Engineer: This site mixes exposed greasy side chains with a glycine-rich loop and charges of both signs, so a binder has to cover nonpolar surface without stranding polar groups. The target is a bacterial carboxymuconolactone decarboxylase-like domain-containing protein.

Target sequence: MTPAQKTMMEHLFAGERRGAGGPFNVLLRSPEMGDLAQQFGASMRFHSSLPKKLNEMAIIITARHWTAQYEWTAHRKAAAEAGLSESIIQAIAAGKRPSSMDPAETVVYNFGNELLNSKQVSDPVFKAAVEKFGERGVVDLIGVMGYYQLVSMLLNVDRYPLAPGEKPELQALK

Starting 64-residue minibinder: SQDAKGEIIKNFMRKYGIDEFLRRLEEAAAAGPDRFGRQFEPVMRELLRERLPDVDFSDFEFDV

In silico complex, binder last:
């Protein structure tokens, strides 16, 4: 154990997280960056201007894009608890556009899907996002998606397993 | 509740648990099936079972 690892864990347990799961094991191998990353993630989880439902929706769109099974499994549950419908969760899991979304969910899906798949956001999609969430909300959306791409990469490189008895829900995208 | 159990964990970790958790995690990492060792949650659950036996953490959901 190094002083930097202890500092990262002290900051983590002084904050708003309930505890720490799989990606934090990987981050402990680079604890100075890991501490900055975990604080960034806590800000995106607990101090976003986005409603929790939409924040979690953005997370599972990101997890689906990366086929990050551990991240998906945890955050699809959090999305459901925050009020995202099962039909939307299942459509996202299948790599398909949900057929039944409210206006705010539609904006998050269009923004997130276009950004991740085309690496650009068209003017109409950007204008709709700013109208719905303001400039801060758009930057918070970018932030949570960016953080969870890092988490996806960490978990996929590590091959961090699901808990015993949990089954992967995500098929490969093609 | 998840929030109540989370506060119990944080109080324990801040006061007593970090050094022991990190020691146990390093030992478990050598045995883990994932590339960097997957012992974070199991190591935490075992530590909590040993040090806080009066609280049931079996349903606790760790933050990701």

Analyst: Every structure and binding effect here is a computed prediction, not a measurement. Each step makes swaps in the binder, starting from the best design so far and judged against it.

Engineer: The first step is R35K/D63E. Binder R35 hydrogen-bonds to target V157 and D158, while D63 forms salt bridges with target R17 and R45. What happens?

Analyst: The pair is predicted to be neutral and is not kept. K35 retains the backbone bonds to target D158, and E63 bridges target R18 and R45. Conserving both charges probably preserves the essentials.

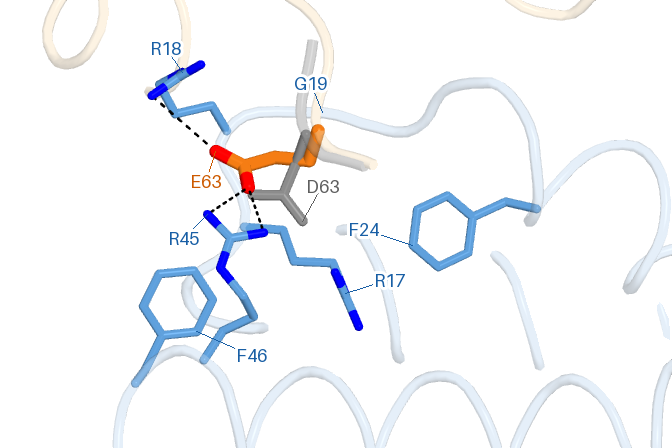
D63E near target R17, R18 and R45, with the old side chain gray, the new one orange and target residues blue. In every panel, a dashed line is a polar contact in that particular model; a bond that most other predictions lack is treated as absent in the text.

Engineer: And G6D/R14N/L22N? G6 grazes target R18, R14 holds target F13, and L22 nestles among target M1, Q5, K6, M9 and L28.

Analyst: The modelled interaction gets weaker. D6 reaches target R18, but N14 nearly lets go and N22 keeps only target M1. Lost nonpolar coverage is a likely cause.

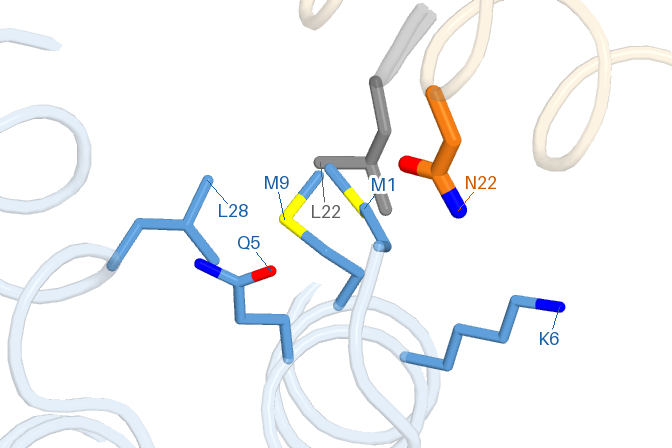
L22N beside target M1, K6, M9 and L28.

Engineer: Next is D3E/M13W/E26F. D3 brushes target R18, M13 rests on target F13, and E26 bonds to the backbone of target M1.

Analyst: It performs about the same in silico. F26 covers target M1, Q5 and L28, and W13 stays on target F13, but binder K10 and R14 lose hydrogen bonds. Gains and losses may cancel.

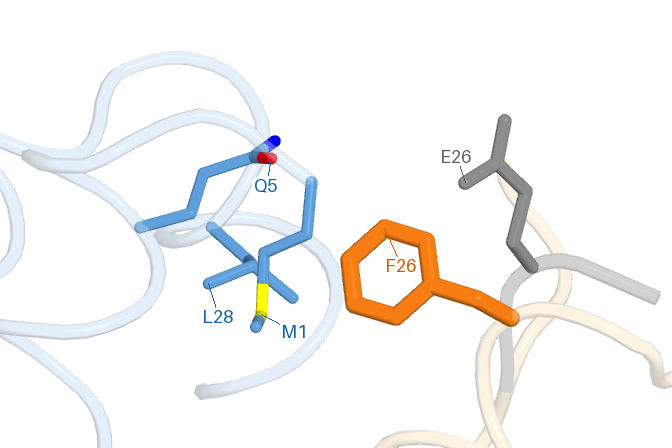
E26F with target M1, Q5 and L28.

Engineer: What about Q2E/A29W? Q2 lies against target R18, and A29 has no lasting contact.

Analyst: That underperforms in silico. W29 reaches target N25, L28 and R29, but E2 slips from its partner and binder D34 leaves target D158. The bulky ring may disturb the neighbouring binder loop.

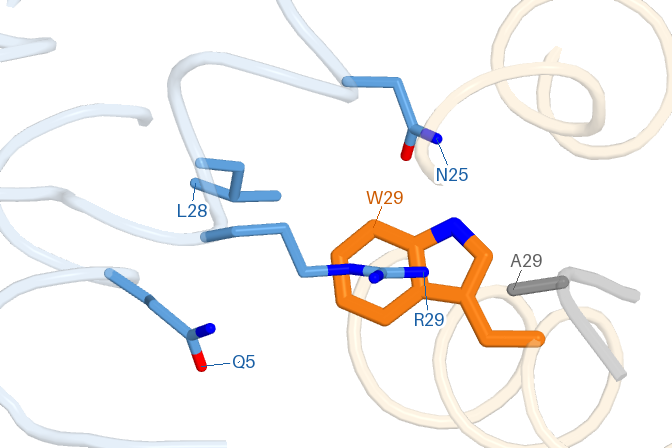
A29W with target N25, L28 and R29.

Engineer: Then M13T/F36L/F40L. M13 touches target F13, F36 lies on target V26, R29 and D158, and F40 sits among target M9, A20, F24, N25 and L28.

Analyst: The modelled interaction gets far weaker. T13 hardly reaches its partner, L36 loses target R29, and L40 loses target M9 and L28. Shrinking all three probably leaves the interface underfilled.

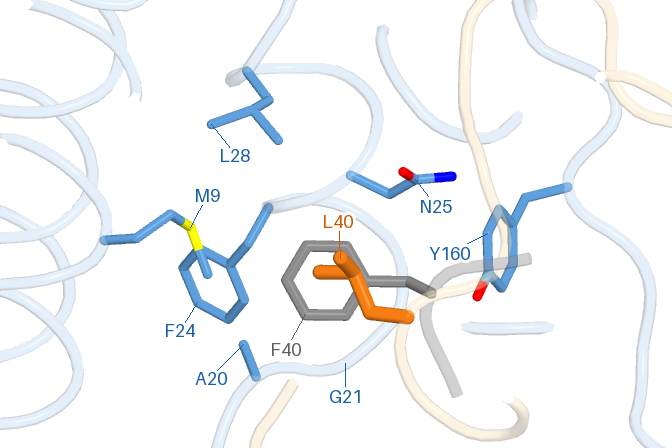
F40L among target M9, A20, F24, N25 and L28.

Engineer: How does R35D/E61I fare? R35 bonds to target V157 and D158. E61 bonds through its backbone to target R18 and pairs with target K77, close to target E81.

Analyst: It is predicted to be deleterious. Both positions nearly lose contact, and binder D34 detaches too. Another acid near target D158 may repel that loop, though the swaps cannot be separated.

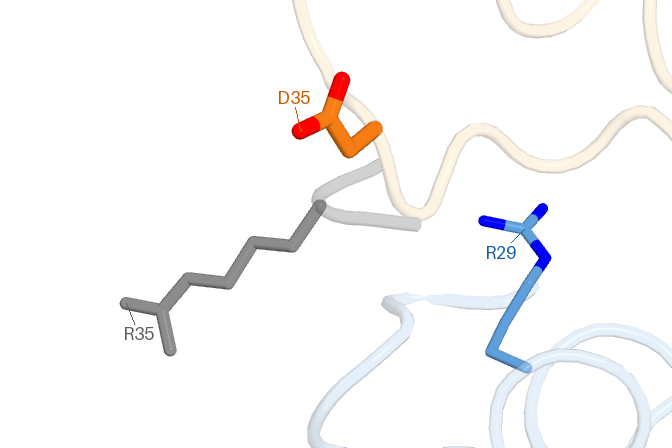
R35D near target R29, with the old binder laid onto the new pose.

Engineer: F36M/F40W returns to the phenylalanines, one on target V26 and R29, the other by target M9 and F24. What changes?

Analyst: The modelled interaction holds level, so the starting design stays. M36 keeps only target D158, while W40 adds target L12 and a hydrogen bond to the backbone of target A20. One swap may offset the other.

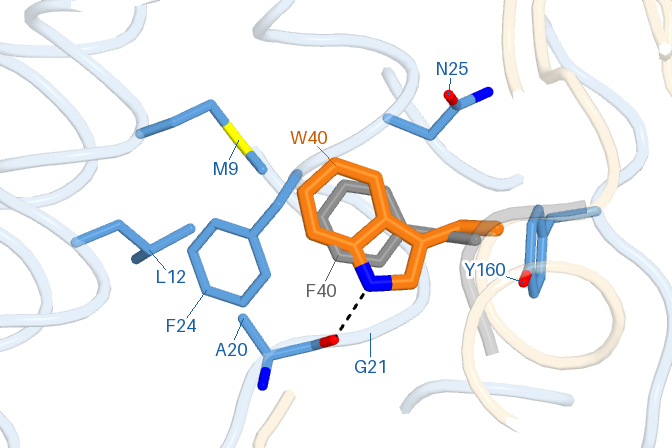
F40W among target M9, L12, A20 and F24.

Engineer: Now D3E/I18L/E61R. D3 skims target R18, I18 touches target M9, E10 and F13, and E61 sits by target K77 and E81.

Analyst: This outperforms in silico and becomes the best design so far. E3 remains marginal, L18 keeps target E10 and F13, and R61 forms a salt bridge with target E81. Turning that repulsion into attraction plausibly helps, despite target R18 nearby, but no swap is tested alone.

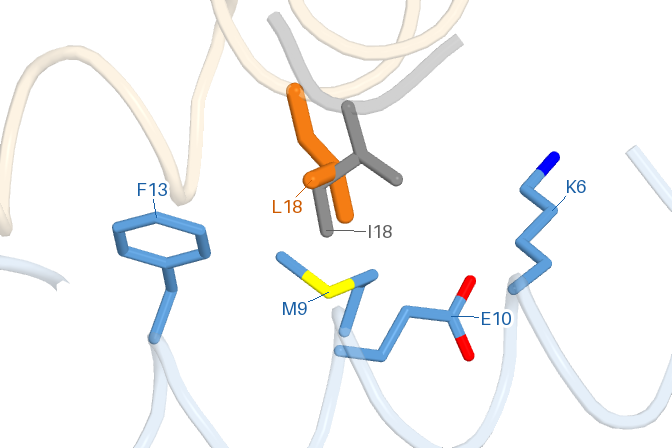
I18L beside target M9, E10 and F13.

Engineer: On that background, R38F/F62Y? R38 is near the like-charged target R29, and F62 touches target G19.

Analyst: The modelled interaction gets stronger, and both swaps are carried forward. F38 settles against target M1, L28 and R29, with a backbone bond to target N25, while Y62 meets target A20. Replacing a repelled charge with a ring that covers nonpolar surface is a likely contributor.

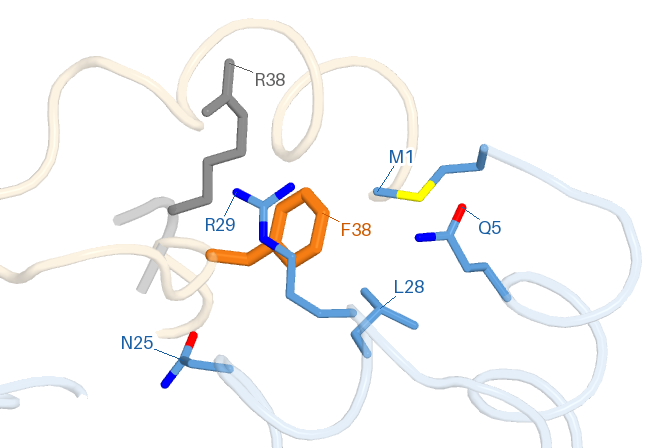
R38F with target M1, N25, L28 and R29.

Engineer: What of A29L/E41G? A29 grazes target R29, and E41 hydrogen-bonds to target G22, N25, Y70 and Y160.

Analyst: It is predicted to be strongly deleterious. L29 still only grazes, and G41 makes none of those bonds. Losing that network probably dominates, and glycine may also loosen the binder's second helix.

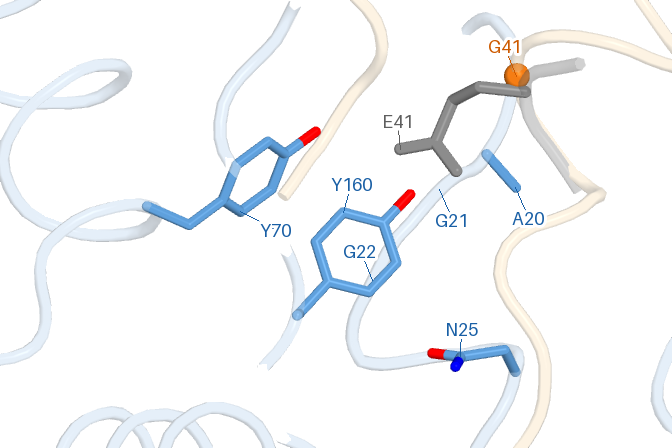
E41G with target G22, N25, Y70 and Y160.

Engineer: And Q2E/F36G? Q2 leans on target R18. F36 covers target V26, V157 and D158, and its backbone bonds to target R29 and D158.

Analyst: That underperforms by a wide margin in silico. E2 gains a salt bridge with target R18, but G36 has only a backbone bond to target D158. Removing the ring likely costs both packing and loop rigidity.

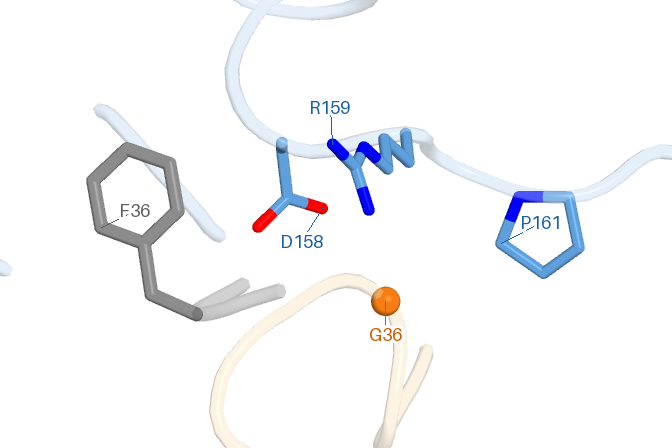
F36G near target D158, R159 and P161, with the old binder laid onto the new pose.

Engineer: Next, L18A/F40W. L18 contacts target E10 and F13, and F40 occupies the patch around target M9, F24 and L28.

Analyst: The modelled interaction gets much weaker. A18 touches only target M9, and binder F21 leaves target F13, although W40 adds target L12 and F13. Tryptophan was part of a neutral pair earlier, which casts suspicion on L18A, but the surrounding binder has since changed.

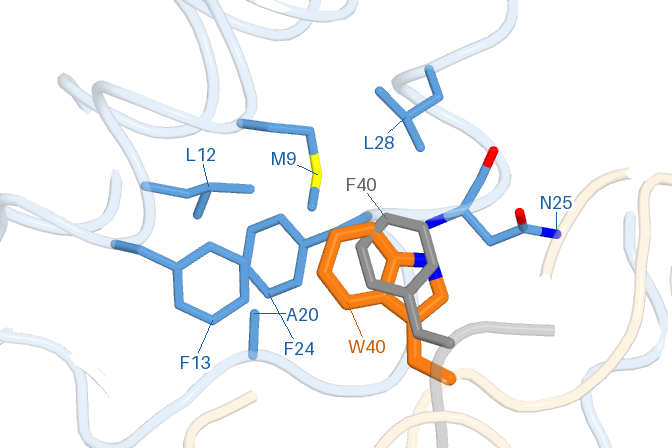
F40W among target M9, L12, F13, F24 and L28.

Engineer: How about M13I/F36Y? M13 sits on target F13, and F36 on target V26, V157 and D158.

Analyst: The pair is predicted to be highly deleterious. Both new residues keep the same partners, so their contacts don't explain it. Binder R35 does lose a backbone bond to target D158, perhaps reflecting a shifted loop.

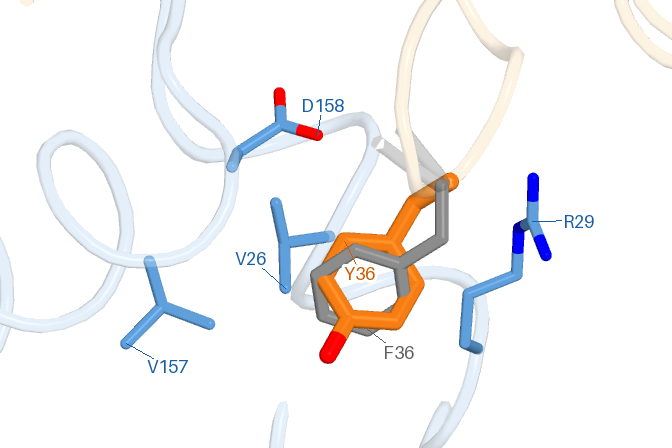
F36Y with target V26, R29, V157 and D158.

Engineer: Then Q2W/F40D/D63Q. Q2 touches target R18, F40 fills the patch by target F24, and D63 holds target R17, R18, G21 and R45.

Analyst: In silico it underperforms severely. W2 stays on target R18, D40 trades the greasy patch for bonds to target G22 and Y160, and Q63 loses the bridge to target R45. Both the missing ring and the missing ion pair could matter.

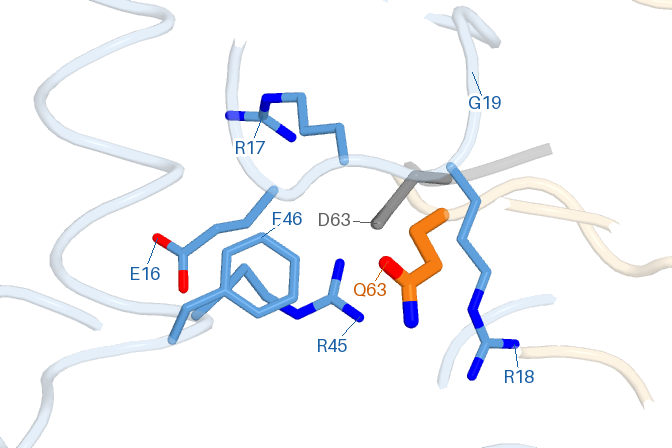
D63Q near target R17, R18 and R45.

Engineer: What does K10Q/D19Y do? K10 touches target F13 and bonds to the backbone of target G15 and R17. D19 pairs with target K6.

Analyst: It is predicted to be neutral and is not adopted. Q10 bonds to the backbone of target F13, R17 and G19, while Y19 lies along target K6 and bonds to target E10. These look like even trades.

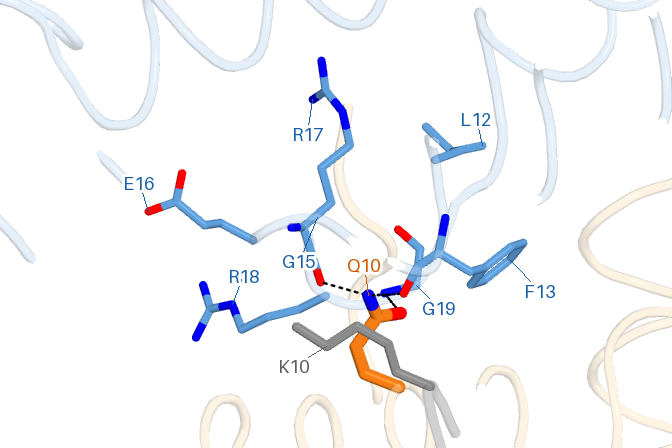
K10Q beside target F13, G15, R17 and G19.

Engineer: And L18K/F21Y/L22I? L18 touches target E10 and F13, F21 touches target F13, and L22 touches target M1, K6 and M9.

Analyst: The modelled interaction gets weaker. K18 bridges to target E10 but leaves target F13, Y21 adds target M9, and I22 keeps only target M1. An exposed salt bridge may not repay the lost leucine packing.

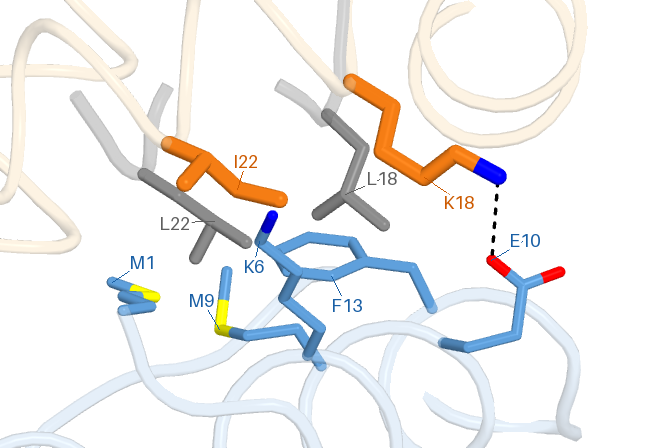
L22I and L18K with target M1, K6, M9, E10 and F13.

Engineer: What about E3A/F21S? E3 brushes target R18, and F21 rests against target F13.

Analyst: That underperforms heavily in silico. A3 remains marginal, and S21 has no stable target contact. The lost ring is the likelier cause, and it may also support the binder's own fold.

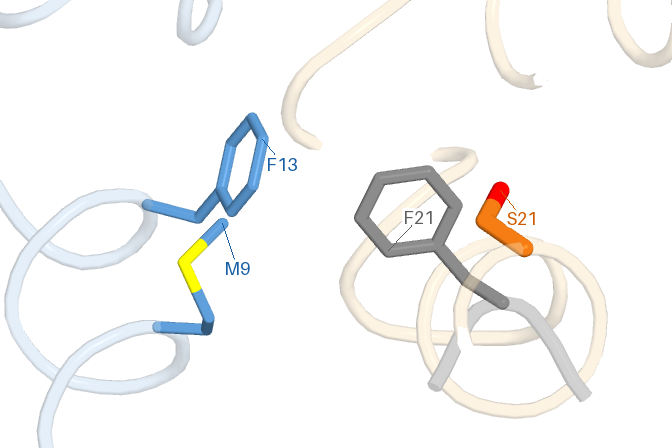
F21S near target M9 and F13.

Engineer: Which design comes out best overall?

Analyst: The one carrying D3E/I18L/R38F/E61R/F62Y. It far outperforms the start in silico, and its interface is predicted with confidence.

Final sequence: SQEAKGEIIKNFMRKYGLDEFLRRLEEAAAAGPDRFGFQFEPVMRELLRERLPDVDFSDFRYDV

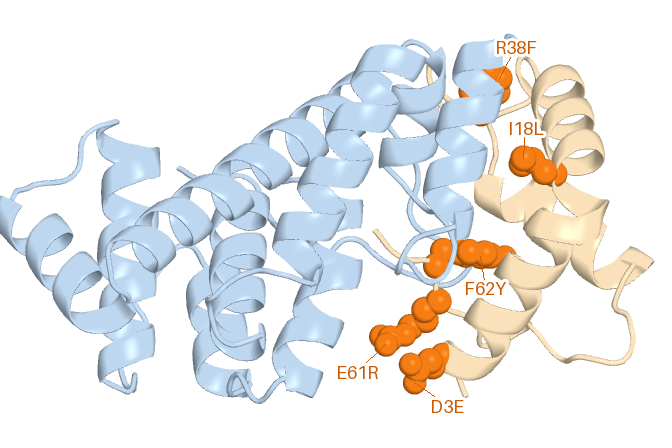
The final complex, with the target pale blue, the binder pale orange and side chains that differ from the start as orange spheres.

Engineer: So what does this target want from a binder?

Analyst: Since swaps come in groups, each preference is an inference. The predictions favor a nonpolar face on the binder's first helix, with M13, L18, F21 and L22 covering target M1, M9 and F13. They also favor phenylalanines at binder positions 36, 38 and 40, spread over target F24, V26 and L28. Methionine at 36 with tryptophan at 40 is tolerated in the starting design.

Among polar residues, they favor binder E41 for its hydrogen bonds to target N25, Y70 and Y160, an acid at binder 63 facing target R45, and arginine or lysine at binder 35 beside target D158. Arginine at binder 61, facing target E81, belongs to a predicted gain.

They disfavor small residues at binder 18, 21, 36 and 41, and acids at binder 35 or 40. Even similar-looking replacements, such as isoleucine at binder 13 or 22 and tyrosine at 36, appear in designs with weaker modelled interactions, so shape seems to matter as well as greasiness.